# Varying a nanobody against phosphoheptose isomerase

The starting design is a nanobody (VHH) modelled against phosphoheptose isomerase from Pasteurellaceae.

Target sequence: MMLEKIQNSFTESIQLQIAATELLPAKLEQAAKQMQGCLLRGNKIIVCGHGRSYGNAQLLVSHLLHQYEMARPTLYAVQLDLTGTVAGVAVQRNEFDLLYQKQLQAVYREGDIFVCFSPLGNEEAVLNAIHFAKGEGLDIIVFTSNLNEHTQGLLDEEDIEIAIPSMNEARVIEGHLFCVNLLCELVDHLLFS

Starting design: QLQLVESGGGLVQPGGSLRLSCEASGSSISDYSAAWYRQAPGKQRELVAWITIGGLTLYADSVKGRFTISRDNAKNTVYLQMNSLRPEDTAIYYCAAVGPDEALYNMHWGKGTPVTVSS

Predicted structure:
């Protein structure tokens, strides 16, 4: 039974990737081109991920700062912080739902892109940051899933949603990571290949 | 240290052509991605054209089909061929370059060459 459970998990991952190849390529191309334009304007990529998505946000920024496979310049990317005193003070003041919104407000400039992960659509601090970004006219790229029923209502036609076709949060987090790695390869290709 | 010197700017009538040159010294331009930016009076600096080390090019929508960026690594020079010039192309044109060990938001810049398109 353990081996069958393990094999079923592999099968689920393969089926997800098969479904994703029908849904995601155009969105990933669009996102890469938007990021290219942003970076060439001298603007920055501001990245937000909460809880389990903090790691994927961190890897996205890390890949833009330190090229994954090819030598190239450092790209302009920053992550909104979940850790340390910024989070502790937000909790203490009962303002945790504003954690990322306040940081975004402090660092954004016209022409920046807001990239965020909202796998479940229930991350109020992330939703508040998306709402703020829309009100300020930032371009938005959001990583979602079939578990997320709310984020699409916050987006315009110009915004990019990359929705993992899965109802399983573990597969969604993995799917976002695949897209992060691929997106960074695409951006490097567009800028330096 | 990489240094960039632009030349070829001047006064030209609408519909005319002009070729800008950016001569690099101190390092080989072949190790750099290069670009032309421009800044019109009262406006922010904007990208005009970009060329990678491998020769891939990108253009601002406002100049697509009219401008061509190229590089000649043997002459250590980057060019901008500007055709079908319009009054709105009037600006100071800057050459810029960035190497793989540097940051995209901190490029090497030339001093600029003025271009005036006037009827």
């Amino acid at each position: 039974m353990m081996l069958e459970k393990i094999q079923n998990s592999f099968t689920e991952s393969i089926q997800l990737q098969i479904a994703a190849t029908e849904l995601l390529p155009a969105k990933l191309e669009q996102a890469a081109k938007q990021m290219q334009g942003c970076l060439l304007r001298g603007n920055k990529i501001i990245v937000c991920g909460h809880g389990r998505s903090y790691g994927n946000a961190q890897l996205l920024v890390s890949h833009l700062l330190h090229q994954y496979e090819m030598a190239r310049p450092t790209l302009y990317a920053v992550q909104l912080d979940l850790t340390g005193t910024v989070a502790g003070v937000a909790v203490q003041r009962n303002e945790f739902d504003l954690l990322y919104q306040k940081q975004l407000q402090a660092v954004y400039r016209e022409g920046d892109i807001f990239v965020c992960f909202s796998p479940l659509g229930n991350e109020e601090a992330v939703l508040n940051a998306i709402h703020f970004a829309k009100g300020e006219g930032l371009d938005i790229i959001v990583f979602t899933s079939n578990l997320n029923e709310h984020t699409q209502g916050l987006l315009d036609e110009e915004d990019i949603e990359i929705a993992i076709p899965s109802m399983n949060e573990a597969r969604v987090i993995e799917g976002h990571l695949f897209c992060v790695n691929l997106l960074c390869e695409l951006v490097d290709h567009l800028l330096f290949s | 240290q990489l240094q960039l010197v632009e030349s070829g700017g001047g006064l030209v009538q609408p519909g005319g052509s002009l070729r800008l040159s950016c001569e690099a010294s101190g390092s080989s331009i072949s190790d750099y991605s290069a670009a032309w930016y421009r800044q019109a009076p009262g406006k922010q600096r904007e990208l005009v054209a970009w060329i990678t080390i491998g020769g891939l090019t990108l253009y601002a929508d406002s100049v697509k089909g009219r401008f061509t960026i190229s590089r000649d690594n043997a002459k250590n020079t980057v060019y901008l061929q500007m055709n079908s010039l319009r009054p709105e192309d009037t600006a100071i044109y800057y050459c810029a370059a960035v190497g793989p060990d540097e940051a995209l938001y901190n490029m090497h810049w030339g001093k600029g060459t003025p271009v005036t398109v006037s009827s």

All structures and outcomes are computed rather than measured, with each mutation's effect inferred from a prediction of the complex. Numbering is sequential along each chain and follows no antibody scheme.

The binder's CDR3 lies along the target's A71–Y76 stretch, where binder E102 and L104 form backbone hydrogen bonds with target T74. Framework Y37 and L47 join W50 of CDR2 around target L40, on a helix. CDR2 also meets the target's C-terminal residues, L190–S193. Each candidate is built on, and compared with, the best design so far, called the parent.

## 1. A103N

Once A103N is introduced, the nanobody becomes a weaker predicted binder. In CDR3, A103 only grazes target P73 and T74. The asparagine variant cannot be placed reliably, so its contacts offer no explanation. The starting design remains the parent.

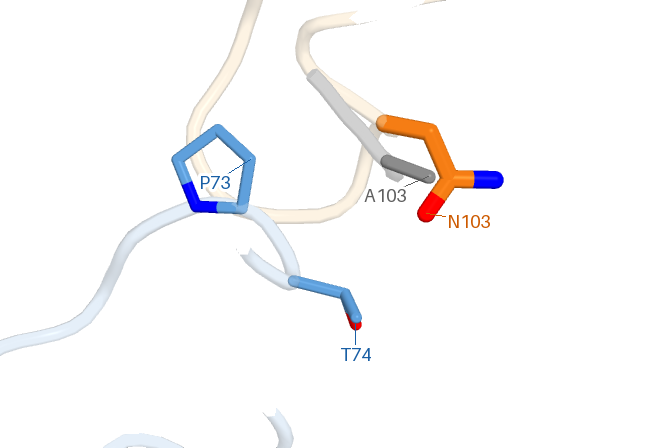
A103N beside target P73 and T74, with the old side chain gray, the new one orange and target residues blue. Throughout, dashed lines are the polar contacts of just the one model drawn; the discussion ignores those that don't recur across predictions.

## 2. L58I

The predicted outcome of L58I for target engagement is an improvement. This CDR2 side chain moves from target Q36 to L40, and binder W50 gains contact with target F192. Isoleucine branches closer to the backbone than leucine, which may fit the hydrophobic patch around L40 better. L58I is carried forward.

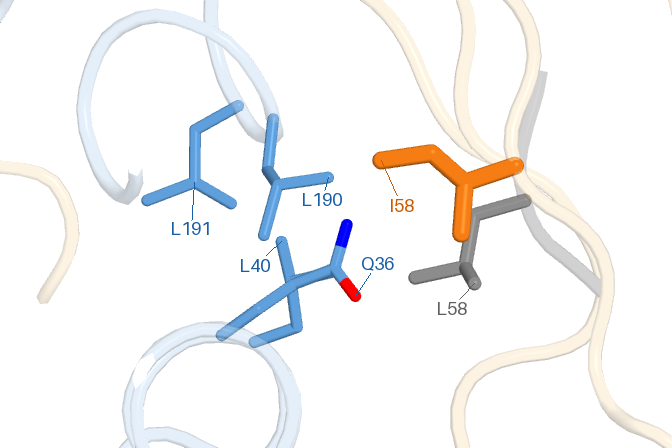
L58I with target Q36, L40, L190 and L191.

## 3. A103Q+Y105F

The A103Q+Y105F variant is predicted to bind far less strongly than the parent. Beforehand, A103 brushes target P73 and T74, while its CDR3 neighbour Y105 rests against L75 and Y76. Afterwards there is no dependable pose to inspect, and the two effects cannot be separated. Neither mutation is kept.

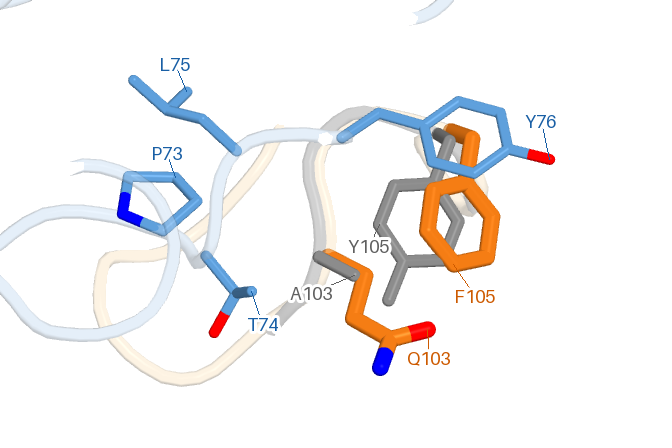
A103Q+Y105F with target P73, T74, L75 and Y76.

## 4. L56K

L56K leaves the modelled hold on the target tighter. In the parent, L56 of CDR2 lies against target S193. Lysine preserves that contact and adds a hydrogen bond to the backbone of target H189. An amino group plausibly suits this helix end, where backbone carbonyls tend to be exposed. L56K joins the parent.

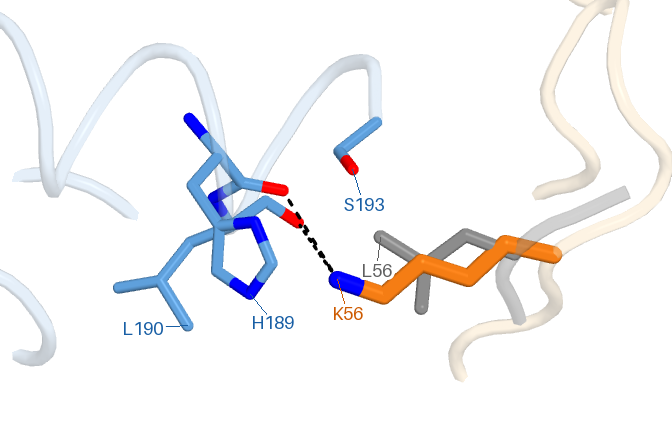
L56K with target H189, L190 and S193.

## 5. W50F+A103S

With W50F+A103S in place, the design becomes a much weaker predicted binder. F50 still meets target L40 and F192, but lacks the ring NH with which tryptophan can bond to the L191 backbone. S103, like alanine, hardly reaches target P73 and T74, and binder Y105 loses contact with T74. The missing hydrogen bond is a plausible cause, though serine may contribute. The parent stays.

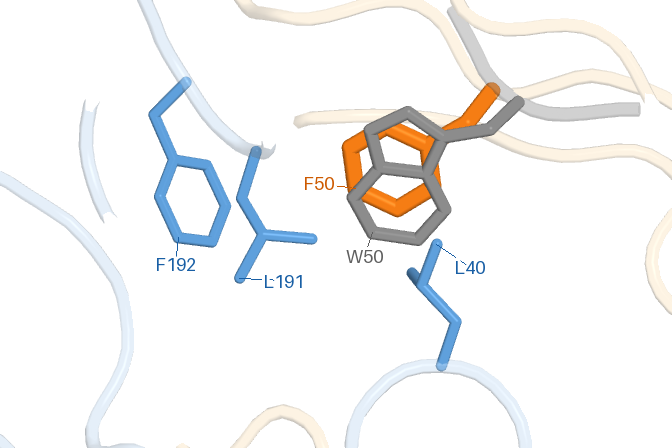
W50F with target L40, L191 and F192.

## 6. T52V+P100Y

The outcome of T52V+P100Y is a large loss in computed engagement. In the parent, T52 of CDR2 sits against target F192, and P100 of CDR3 against A71 and R72. Valine removes a hydroxyl, and tyrosine replaces a compact, rigid residue with a bulky one. Either could matter, but the variant's placement is too uncertain to tell. Both are dropped.

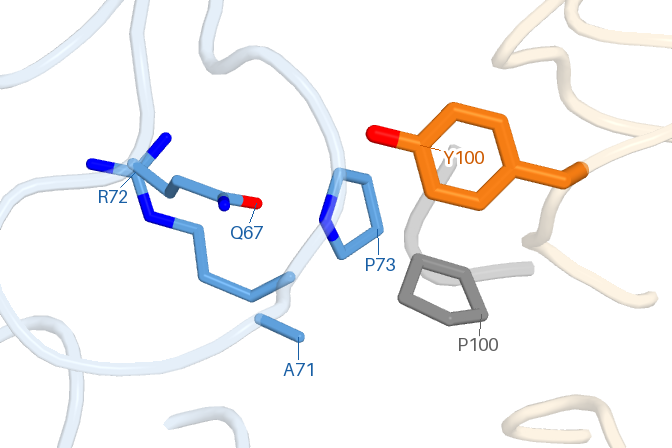
P100Y laid onto the parent's pose, with target Q67, A71, R72 and P73.

## 7. S30G+A103P

The S30G+A103P variant is expected to bind less strongly than the parent. Position 30, in CDR1, makes no consistent target contact with either residue. P103 retains a faint touch on target T74 but not P73, and binder W50 loses target F192. Both mutations alter backbone flexibility, so a change in loop shape is possible. The parent is unchanged.

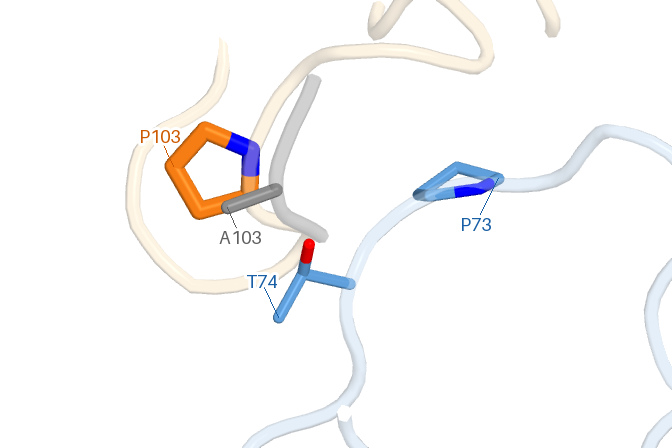
A103P with target P73 and T74.

## 8. S33Y+L104M

S33Y+L104M leaves the predicted hold tighter than the parent's. In CDR1, S33 scarcely reaches target F192, whereas Y33 lies against both P73 and F192. In CDR3, M104 keeps the backbone bond to target T74 and the contact with L75, while exchanging L39 for F192. Fuller burial of that aromatic ring may explain the gain, although neither mutation is tested alone. Both are carried forward.

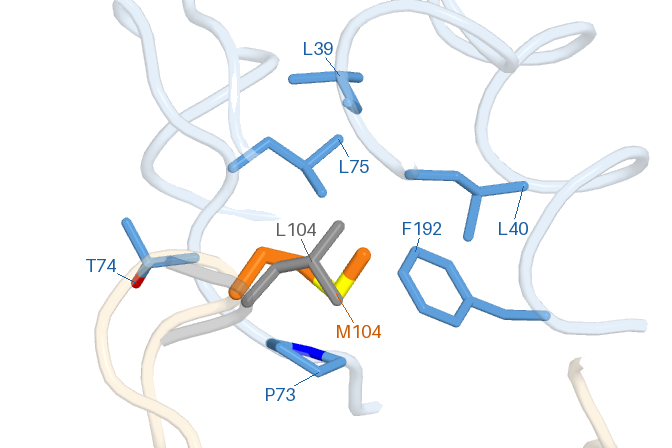
L104M with target L39, L40, P73, T74, L75 and F192.

## 9. E102F

Once E102F is introduced, predicted binding becomes far weaker. E102 of CDR3 pairs with target T74 backbone to backbone, and the variant has no trustworthy pose. Phenylalanine could in principle make the same bond, so that contact does not explain the loss. E102 stays.

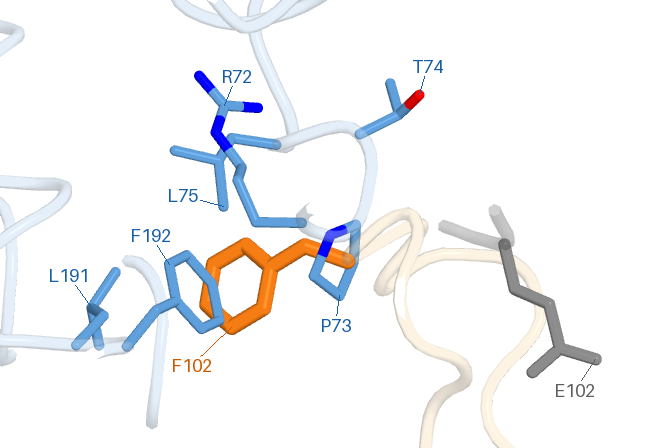
E102F laid onto the parent's pose, with target R72–L75, L191 and F192.

## 10. Y33I+Y105F

For modelled engagement, the outcome of Y33I+Y105F is essentially no change. I33 still covers target P73 and F192, and F105 still lies along T74, L75 and Y76. Binder M104 shifts from target F192 to L39 and L191. Nonpolar bulk appears sufficient at both mutated positions, without the tyrosine hydroxyls. The parent is retained.

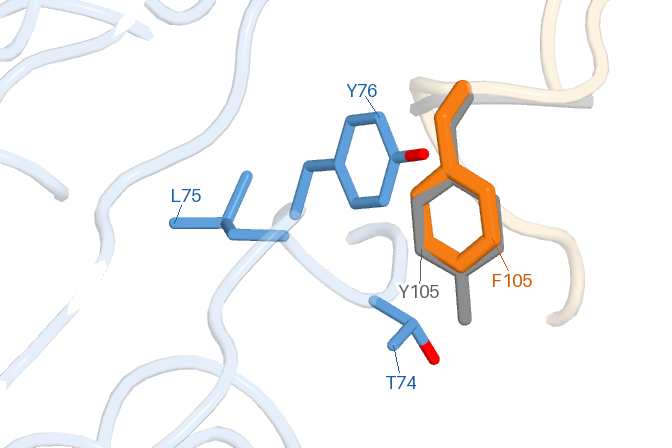
Y105F with target T74, L75 and Y76.

## 11. K56L+E102K

The K56L+E102K variant is computed to bind much less strongly than the parent. Leucine loses the hydrogen bonds that K56 makes to the backbones of target H189 and L190, and only skims that region. K102 keeps the backbone bond to target T74, but binder Y105 loses T74 and L75. A new bond from binder T52 to the target's S193 backbone evidently does not compensate. Undoing L56K probably hurts, and the charge reversal at 102 may too. Neither is kept.

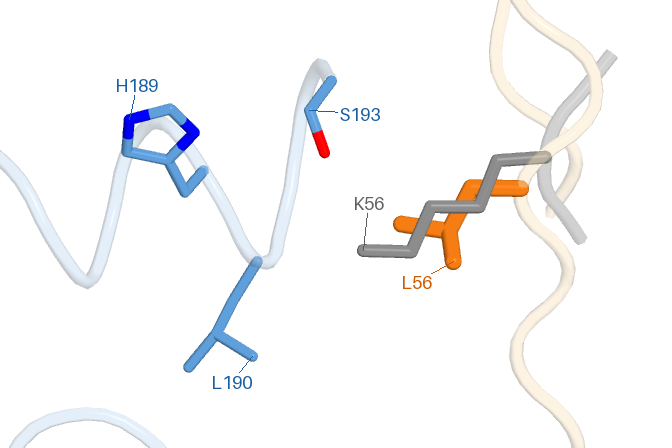
K56L with target H189, L190 and S193.

## 12. P100I

P100I leaves the predicted hold about as it was. Isoleucine sits against target A71 and R72 as proline does, suggesting that this part of CDR3 does not require the ring. A hydrogen bond appears between binder Q44 and target E110 without evident benefit. The parent keeps P100.

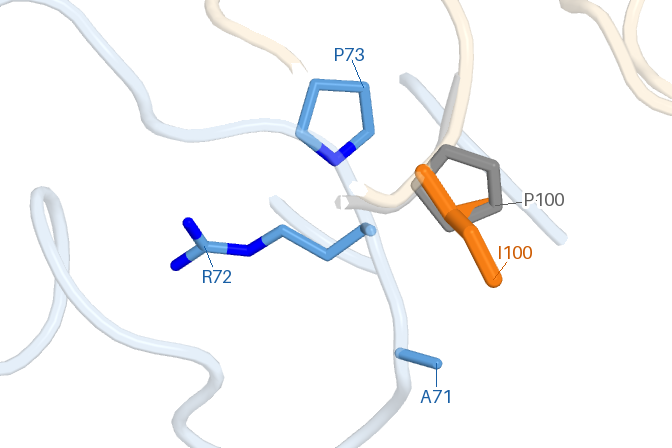
P100I with target A71, R72 and P73.

## 13. W50M

With W50M introduced, the nanobody becomes a far weaker predicted binder. Methionine keeps contact with target F192 but loses both L40 and the hydrogen bond to the L191 backbone, although binder I58 now reaches L191. A flexible chain apparently cannot replace a broad ring that also donates a hydrogen bond. W50 stays.

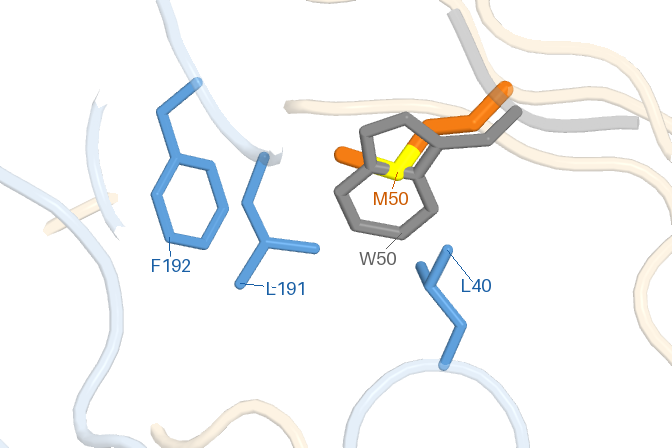
W50M with target L40, L191 and F192.

## 14. I58N

The outcome of I58N is a loss in predicted engagement. Where I58 rests on target L40, asparagine only brushes Q36 and L40, and binder K56 loses its bonds to the target's H189 and L190 backbones. The effect may therefore extend to the positioning of CDR2. The mutation is dropped.

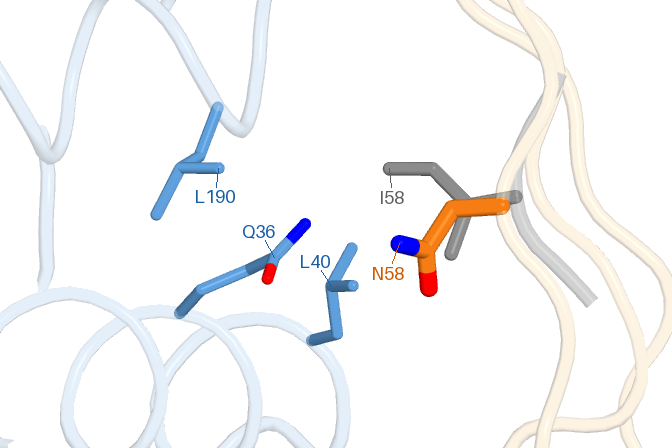
I58N with target Q36, L40 and L190.

## 15. I58T

The I58T variant is expected to bind about as strongly as the parent. Threonine also gives up close contact with target L40, grazing it and Q36, so losing that contact cannot alone explain the asparagine result. Here binder K56 keeps its hydrogen bonds, though it no longer rests on target S193. Threonine shares isoleucine's β-branching, which may support the local backbone. The parent keeps I58.

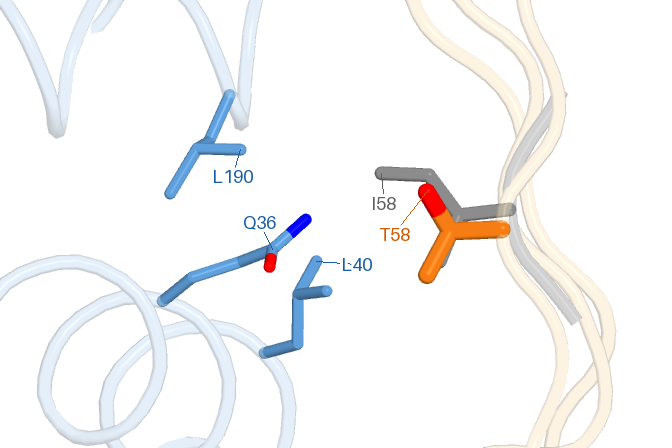
I58T with target Q36, L40 and L190.

## The best design and what the target favors

The best design carries S33Y+L56K+L58I+L104M. Its predicted binding is far better than that of the starting design, with moderate confidence in the modelled interface.

Final sequence: QLQLVESGGGLVQPGGSLRLSCEASGSSISDYYAAWYRQAPGKQRELVAWITIGGKTIYADSVKGRFTISRDNAKNTVYLQMNSLRPEDTAIYYCAAVGPDEAMYNMHWGKGTPVTVSS

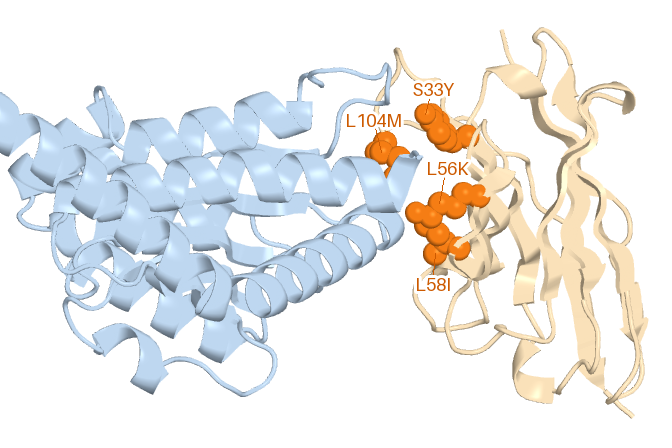
The final complex, with the target pale blue, the binder pale orange and side chains that differ from the start as orange spheres.

The predictions favor nonpolar coverage of target L40, P73, L75 and F192, combined with hydrogen bonds to the target's backbone. Binder W50 supplies both, and K56 adds a donor at the end of the target's C-terminal helix. Position 58 does best with a β-branched residue, isoleucine or threonine. Y33 and M104 help as a pair, apparently by enclosing target F192.

There is latitude where nonpolar contact survives: I100 is tolerated, as are I33 and F105 together. Binder Y37, L47 and V98 also line the interface but are never varied.

The predictions argue against methionine at 50, asparagine at 58 or 103, and phenylalanine at 102. More broadly, they favor keeping W50, K56, E102 and A103, since every candidate replacing one fares worse, though often alongside a second mutation. T52V+P100Y is likewise disfavored as a pair. A103 in particular shows that a residue with almost no target contact is not necessarily free to change.